The binder covered a largely helical surface near the N-terminus of its target, a tetratricopeptide repeat protein from Paracrocinitomix mangrovi. Nonpolar side chains made up much of this surface, with a row of acidic residues along the target's first helix.

The target sequence, which may be one domain of the full protein, was: MISICESLVDKIENSKNPNLAVVSFADSLFTKRNYCLSYRIYSGCKQDAHVTSRINDIDKMVIHCDSDEEQYFAIIQTAEKYVKEGNHEKALLLFQRALAINPNDPYPKKRITDLGG

The starting design, a minibinder of 89 residues, was: MKFISPFKLFIYLMVDLFGKAFKKIFELKESGAPKEEYKKKLKRAVKLFKRFIKIVNKYEKENPGEDFLGDDIKKAFKKLYDEVKELIK

The predicted pose of the binder on its target:
């Protein structure tokens, strides 16, 4: 949580264009599959072709982001932890839950296949 | 969310995440963790808060018609900052 805030502050401090820094931060969240938080940030940004494309990508995922900024992201991080620990059964369960939250994201589907699910 | 500028969204997010991080540090303290452990986390949080406020002040100076935090939020941040500083004394 503090590390997420530090990353955002780092991008803002190292940029002469604050709007680009905020978009870059949203992009990093999108790459980490923190779609609910990235969507909130993209929606507040100046709309251009890139930002609009990212919003449309997330809309297609059919995500329910009521006020939880961590549901999908936390599930993915926990699943990857179980993979590292060799607990593929729990990892598969969590990737299935992640796929249910974001059915159109190919990442959890790929990980399910990788693990023999 | 369409009514929120990128900087207002950034500020709101920072308030929320900082509050949660601070609450988690208090829970660590209440659970009996060594003072050095939670004090280290508090010092990290104070350092981050100083950087955040410096950014906000810069953008308010560069955009004199913009009030990114508002007076109520600034007062709440100052109170939180002072409370955290007392805890790390």

All structures, and every judgment of whether binding rose, fell or held steady, came from computation rather than measurement. The binder met the target with two helices. The first laid Phe10, Leu13 and Met14 around target Leu8, while the second supplied Leu48, Ile55 and the salt-bridging Arg44 and Arg51. Each variant was made by mutating the working design, meaning the best binder found up to that point, and was compared with it.

The first variant changed phenylalanine 3 to proline, in the binder's N-terminal loop, where the phenylalanine had no consistent contact with the target. The mutation was predicted to impair binding and was discarded. The variant could not be placed reliably on the target. Proline restricts the backbone and may have disfavored a useful loop conformation, but the contacts offered no explanation.

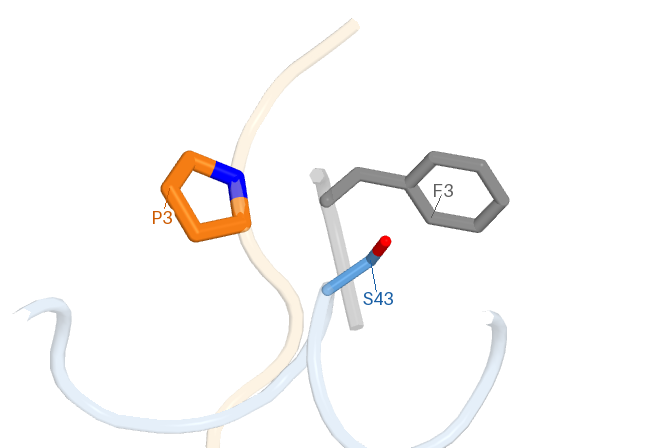
Phenylalanine 3 to proline near target Ser43, with the variant laid onto the earlier pose, the old side chain in gray, the new one in orange and the target in blue. Only one of the repeated predictions is pictured each time, with dashes for its possible hydrogen bonds; only those that persist from model to model count as bonds in the text.

The second variant combined proline 6 to leucine with tyrosine 59 to phenylalanine. Pro6, in the binder's first helix, grazed target Asn19 and Val22, and Tyr59, in the second, rested against target Pro18. Predicted binding declined, and the starting design was retained. No dependable binding mode emerged. Leucine may have been too bulky so close to the target, or the tyrosine hydroxyl may have mattered, and the two possibilities could not be separated.

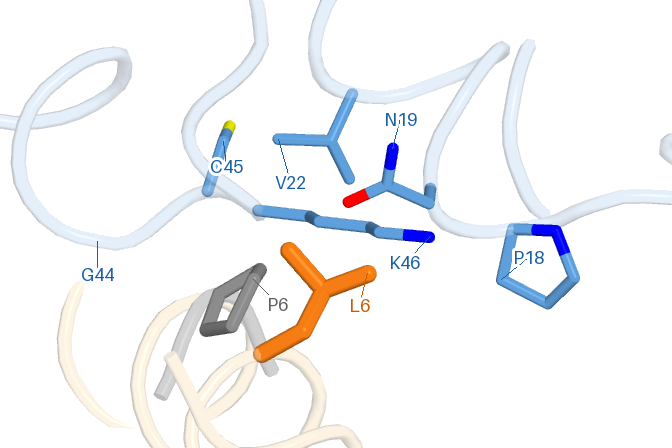
Proline 6 to leucine, with target residues including Pro18, Asn19 and Val22.

Next, isoleucine 4 to methionine was paired with proline 6 to glycine. Ile4, in the binder's loop, only brushed target Gly44, much as Pro6 did target Asn19 and Val22. This pair was predicted to improve binding greatly, and the variant became the working design. Met4 formed a backbone-to-backbone hydrogen bond with target Gly44, and the backbone of Gly6 bonded to target Asn19. Binder Phe10 also reached target Val9, and binder Phe18 replaced Leu17 against target Cys5. Removing the proline ring and the branch near the backbone of isoleucine plausibly let the main chain settle closer to the target, although neither mutation could be credited alone.

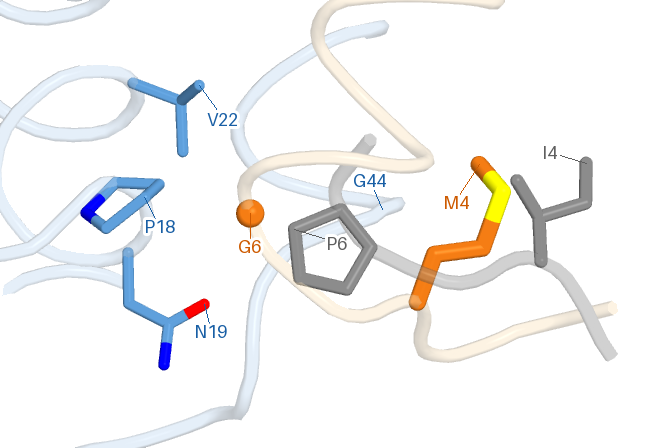
Proline 6 to glycine and isoleucine 4 to methionine near target Pro18, Asn19, Val22 and Gly44, with the old binder laid onto the new pose.

The fourth variant changed serine 31 to asparagine, at a position in the first helix that lay away from the target. Predicted binding was essentially unchanged, and the mutation was not kept. The asparagine likewise made no lasting contact, as suited an exchange of small polar residues outside the interface. Binder Phe18 lost its contact with target Cys5 at no apparent cost.

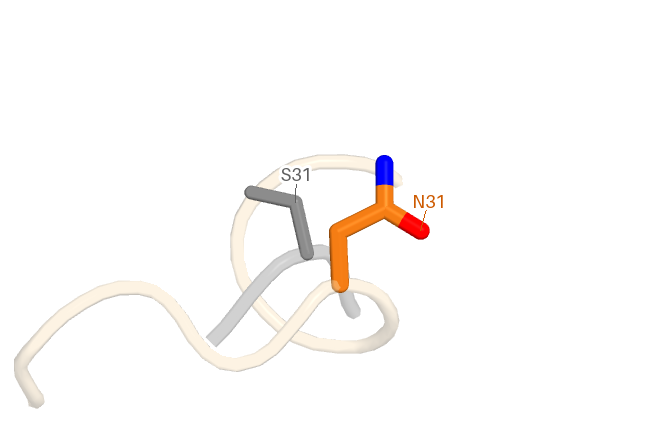
Serine 31 to asparagine, with no target residue close enough to be drawn.

Phenylalanine 10 to glycine was then tested together with tyrosine 12 to glutamate. Phe10 sat against target Leu8, Val9 and Ile12, while Tyr12 lay along target Arg40 and hydrogen-bonded to it. The combination was predicted to impair binding severely and was rejected. Its position on the target became uncertain. Glycine would leave the nonpolar patch uncovered and could destabilize the middle of a helix, and any attraction between glutamate and the arginine evidently did not compensate. The share of each mutation remained unknown.

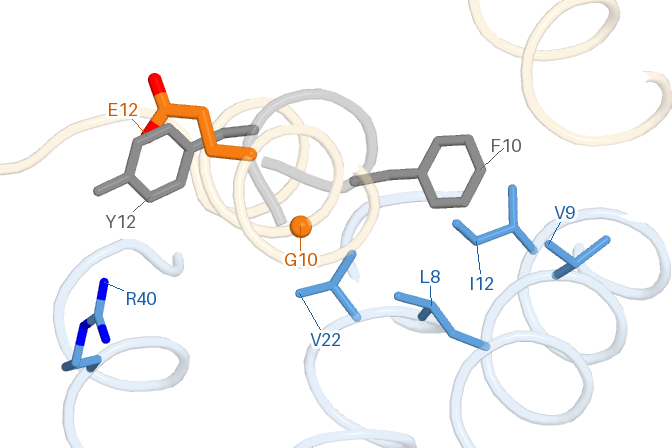
Phenylalanine 10 to glycine and tyrosine 12 to glutamate, with target Leu8, Val9, Ile12, Val22 and Arg40.

The sixth variant carried methionine 14 to glutamine and arginine 51 to serine. Met14 covered target Cys5, Leu8 and Val9, and Arg51 lay across target Val9 while forming salt bridges with target Asp10 and Glu13. A large loss of binding was predicted, so neither mutation was carried forward. The complex could not be modelled with confidence. Glutamine would put a polar amide on a hydrophobic surface, and serine has neither the reach nor the charge to engage the acidic residues. Either change, or both, could have been responsible.

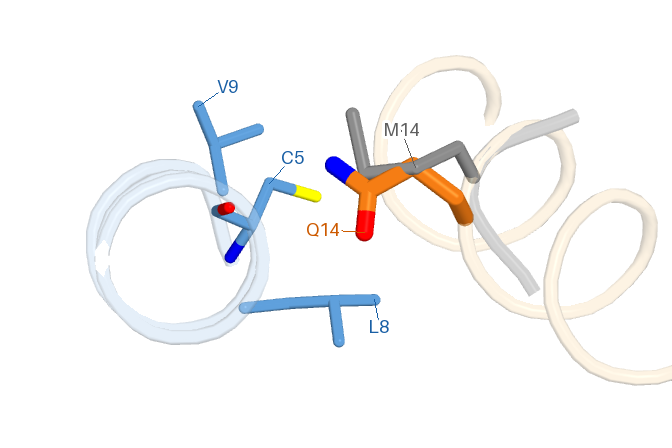
Methionine 14 to glutamine beside target Cys5, Leu8 and Val9, with the variant laid onto the earlier pose.

A single mutation followed, phenylalanine 10 to histidine, which offered a different ring to target Leu8, Val9 and Ile12. It was predicted to impair binding sharply and was dropped. Again no reliable arrangement of the two proteins was found. Histidine is smaller and more polar, and its ring nitrogens are costly to bury without hydrogen-bonding partners. Taken with the glycine variant, this suggested that the site needed a substantial hydrophobic group and that a ring alone was insufficient.

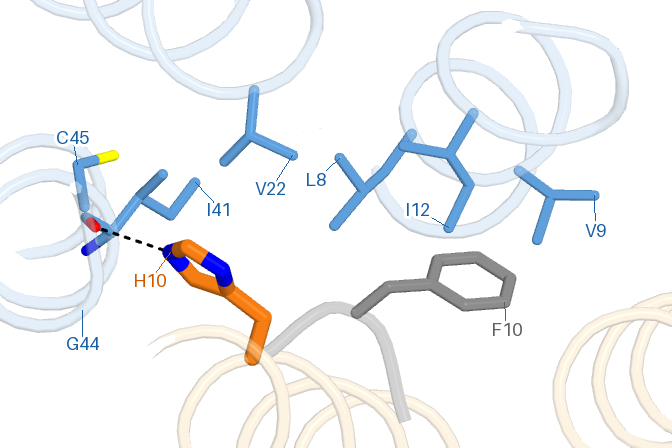
Phenylalanine 10 to histidine, with target residues including Leu8, Val9, Ile12 and Val22.

The eighth variant changed leucine 13 to tryptophan, at the point where the binder's first helix fitted between target Leu8 and Ile41. Predicted binding fell steeply, and the leucine stayed. The variant had no well-defined placement on the target. Since tryptophan is also largely hydrophobic, the likely problem was size, with the rigid indole too broad for a space that leucine already filled.

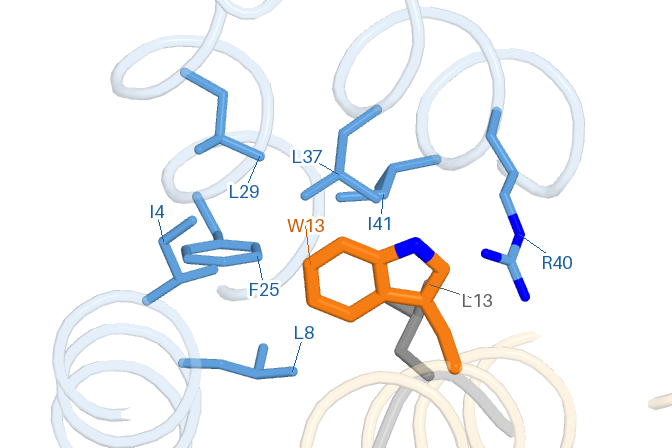
Leucine 13 to tryptophan among target residues including Leu8, Leu37 and Ile41, with the variant laid onto the earlier pose.

Phenylalanine 68 to proline altered a binder loop residue that did not engage the target. The mutation was predicted to improve binding and entered the working design. Pro68 also stayed clear of the target, and the only change noted at the interface was that binder Phe18 lost its contact with target Cys5. The contacts therefore did not explain the gain, though a stiffer loop may have helped to hold the binder's fold.

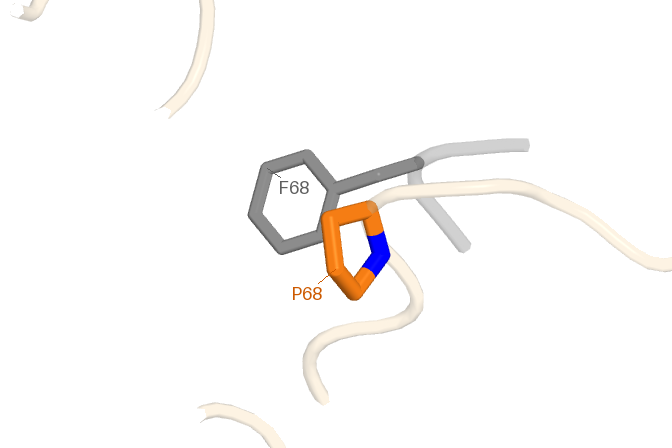
Phenylalanine 68 to proline, with no target residue near enough to be shown.

The tenth variant joined methionine 4 to phenylalanine with phenylalanine 18 to asparagine. Met4 held the backbone hydrogen bond to target Gly44, and Phe18 by now only skimmed target Cys5. Together they were predicted to impair binding, and both were set aside. Phe4 preserved the hydrogen bond and Asn18 still skimmed the cysteine, while binder Leu17 shifted from target Leu37 to Cys5. These small differences gave no clear cause, although asparagine is poorly suited to helices and may have disturbed the binder itself.

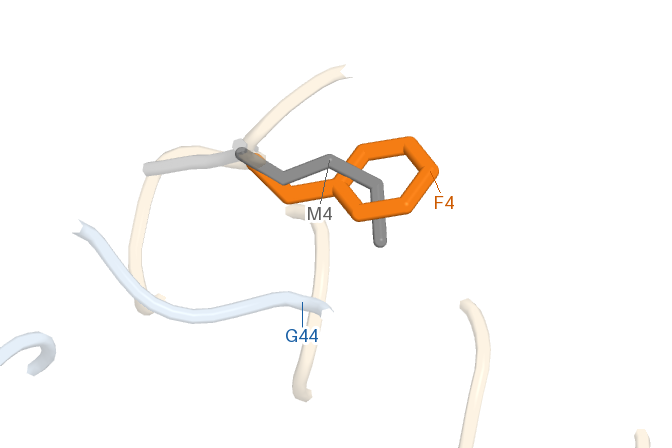
Methionine 4 to phenylalanine beside target Gly44.

Leucine 9 to isoleucine reshaped a first-helix side chain that lay against target Val22 and Gly44. The prediction showed no appreciable change in binding, and the working design stood. Ile9 kept these contacts and added target Cys45. Elsewhere, binder Asp16 met target Arg40, binder Lys20 met target Met1, and binder Leu17 again moved from target Leu37 to Cys5. The site appeared to accept either aliphatic isomer, and the additional contacts brought no evident benefit.

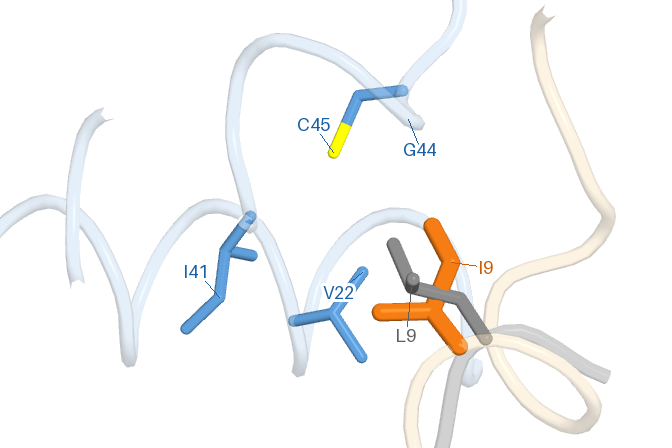
Leucine 9 to isoleucine, with target Val22, Ile41, Gly44 and Cys45.

The twelfth variant combined leucine 17 to isoleucine with lysine 20 to aspartate. Leu17 touched target Met1 and Leu37, and Lys20 placed its positive charge near that of target Arg40. Binding was predicted to be much weaker, and the variant was rejected. Ile17 contacted target Met1 and Cys5, while Asp20 only grazed target Met1 and formed no salt bridge with the arginine. Binder Ala21 lost target Met1, and binder Phe3 gained target Gln47. Any relief of charge repulsion was apparently outweighed, perhaps by poorer packing or because both new residues favor helices less than those they replaced.

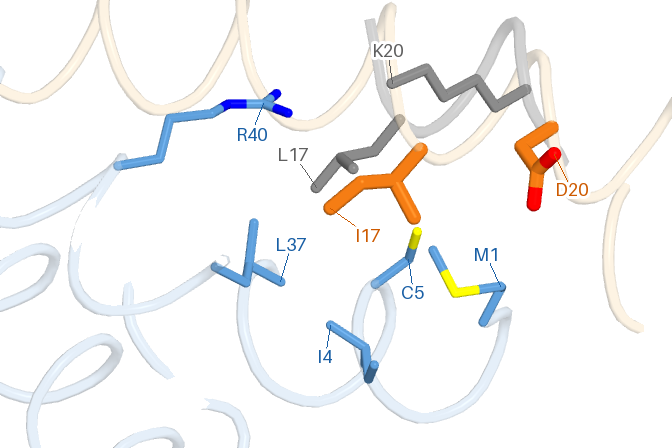
Leucine 17 to isoleucine and lysine 20 to aspartate, with target Met1, Ile4, Cys5, Leu37 and Arg40.

Phenylalanine 3 to proline was then tested again, in a working design that now contained Met4, Gly6 and Pro68 and in which Phe3 leaned on target Cys45 and Lys46. Here it was predicted to improve binding, and it was adopted. Pro3 made only light contact with target Ser43, Gly44 and Cys45, but binder Met1 settled against target Arg40 and Gly44, while binder Leu17 lost target Leu37. With the neighboring backbone already bonded to the target, proline may have steadied a favorable loop conformation. The contrast with the first variant showed that a mutation's predicted effect could reverse with its sequence context.

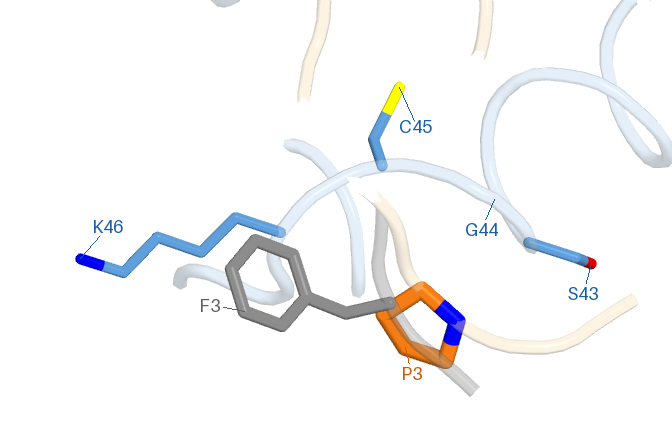
Phenylalanine 3 to proline, with target Ser43, Gly44, Cys45 and Lys46.

The fourteenth variant changed leucine 9 to phenylalanine, where the leucine now touched target Val22, Gly44 and Cys45. This was predicted to impair binding greatly and was not retained. Phe9 reached target Ile41 in place of Cys45, and binder Lys20 gained target Met1. However, binder Met4 lost its hydrogen bond to target Gly44, and binder Met1 came away from target Arg40 and Gly44. Given that isoleucine had been tolerated, the larger ring probably wedged the N-terminal loop off the surface.

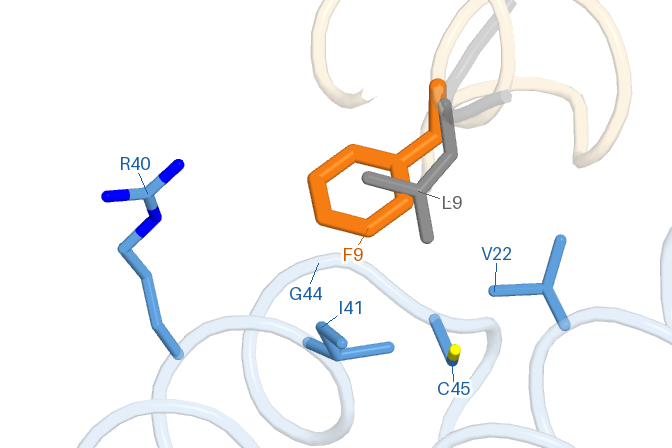
Leucine 9 to phenylalanine, with target Val22, Arg40, Ile41, Gly44 and Cys45.

Phenylalanine 7 to methionine was next paired with isoleucine 11 to valine, both in the first helix. Phe7 rested on target Pro18, whereas Ile11 had no regular partner on the target. Predicted binding held level, and the working design was left as it was. Met7 maintained the contact with the proline and Val11 remained out of contact, suggesting that a flexible nonpolar chain could stand in for the ring at position 7.

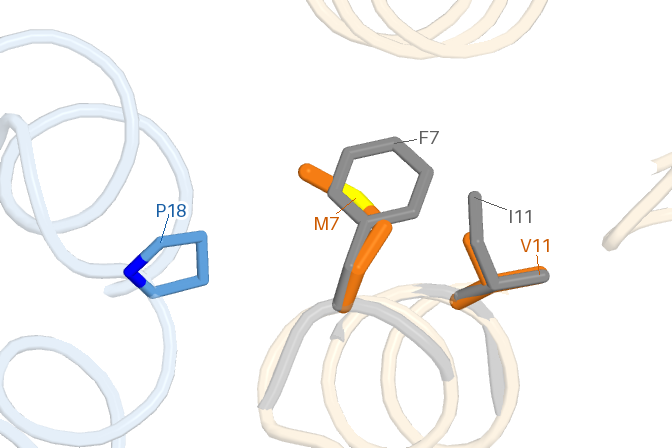
Phenylalanine 7 to methionine and isoleucine 11 to valine, with target Pro18.

The sixteenth variant carried proline 3 to isoleucine and tyrosine 12 to phenylalanine. Pro3 lightly touched target Ser43, Gly44 and Cys45, and Tyr12 hydrogen-bonded to target Arg40. The pair was predicted to leave binding about the same and was not adopted. Ile3 extended the light contacts to target Lys46 and Gln47, while Phe12, lacking the hydroxyl, merely brushed the arginine. Neither the proline nor the hydrogen bond seemed essential, although opposing effects might have cancelled.

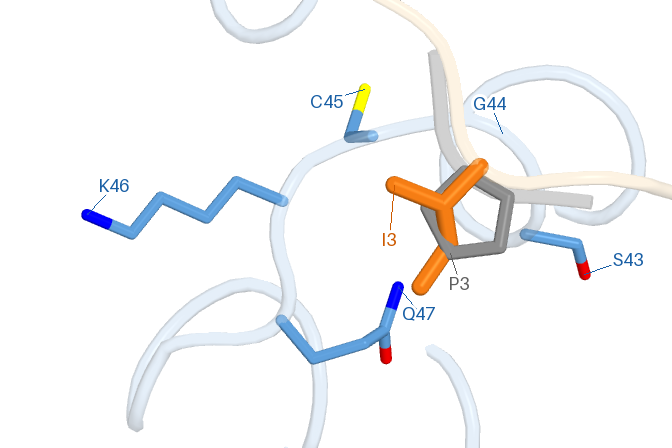
Proline 3 to isoleucine, with target Ser43, Gly44, Cys45, Lys46 and Gln47.

The best design overall was the thirteenth variant, which carried phenylalanine 3 to proline, isoleucine 4 to methionine, proline 6 to glycine and phenylalanine 68 to proline. Its interface was modelled with confidence, and it was predicted to bind far better than the starting design.

Its sequence was: MKPMSGFKLFIYLMVDLFGKAFKKIFELKESGAPKEEYKKKLKRAVKLFKRFIKIVNKYEKENPGEDPLGDDIKKAFKKLYDEVKELIK

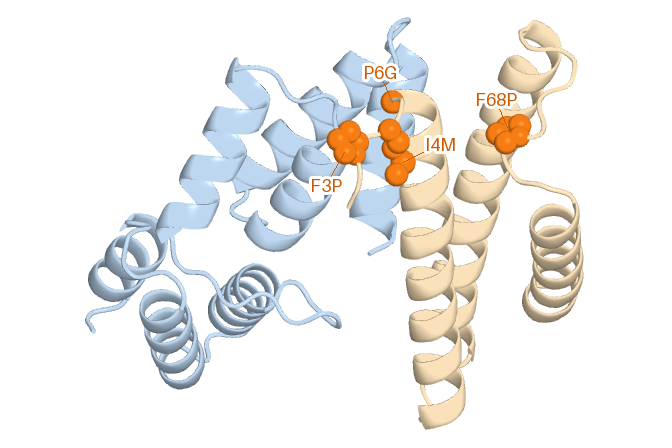
The whole final complex, with the target in pale blue, the binder in pale orange and the side chains that differ from the start as orange spheres.

The predictions favored a binder that covered the target's nonpolar surface with closely fitted hydrophobic side chains. These were phenylalanine at position 10 over target Leu8, Val9 and Ile12, leucine at 13 between target Leu8 and Ile41, and leucine or isoleucine at 9 against target Val22 and Gly44. Met14 and Arg51, tested only together, were best left in place, the former over target Cys5, Leu8 and Val9 and the latter paired with target Asp10 and Glu13. Binder Arg44, Leu48 and Ile55 completed the contact with the target's first helix but were never varied.

The largest predicted gain came from Met4 and Gly6 together, whose backbones bonded to target Gly44 and Asn19. Proline was favored at loop position 68, and at position 3 only once the other adopted mutations were present, while positions 7, 11, 12 and 31 appeared to tolerate conservative changes. The predictions argued against bulky aromatic residues at 9 or 13, against small or polar residues in the hydrophobic center, and against the pairing of isoleucine at 17 with aspartate at 20.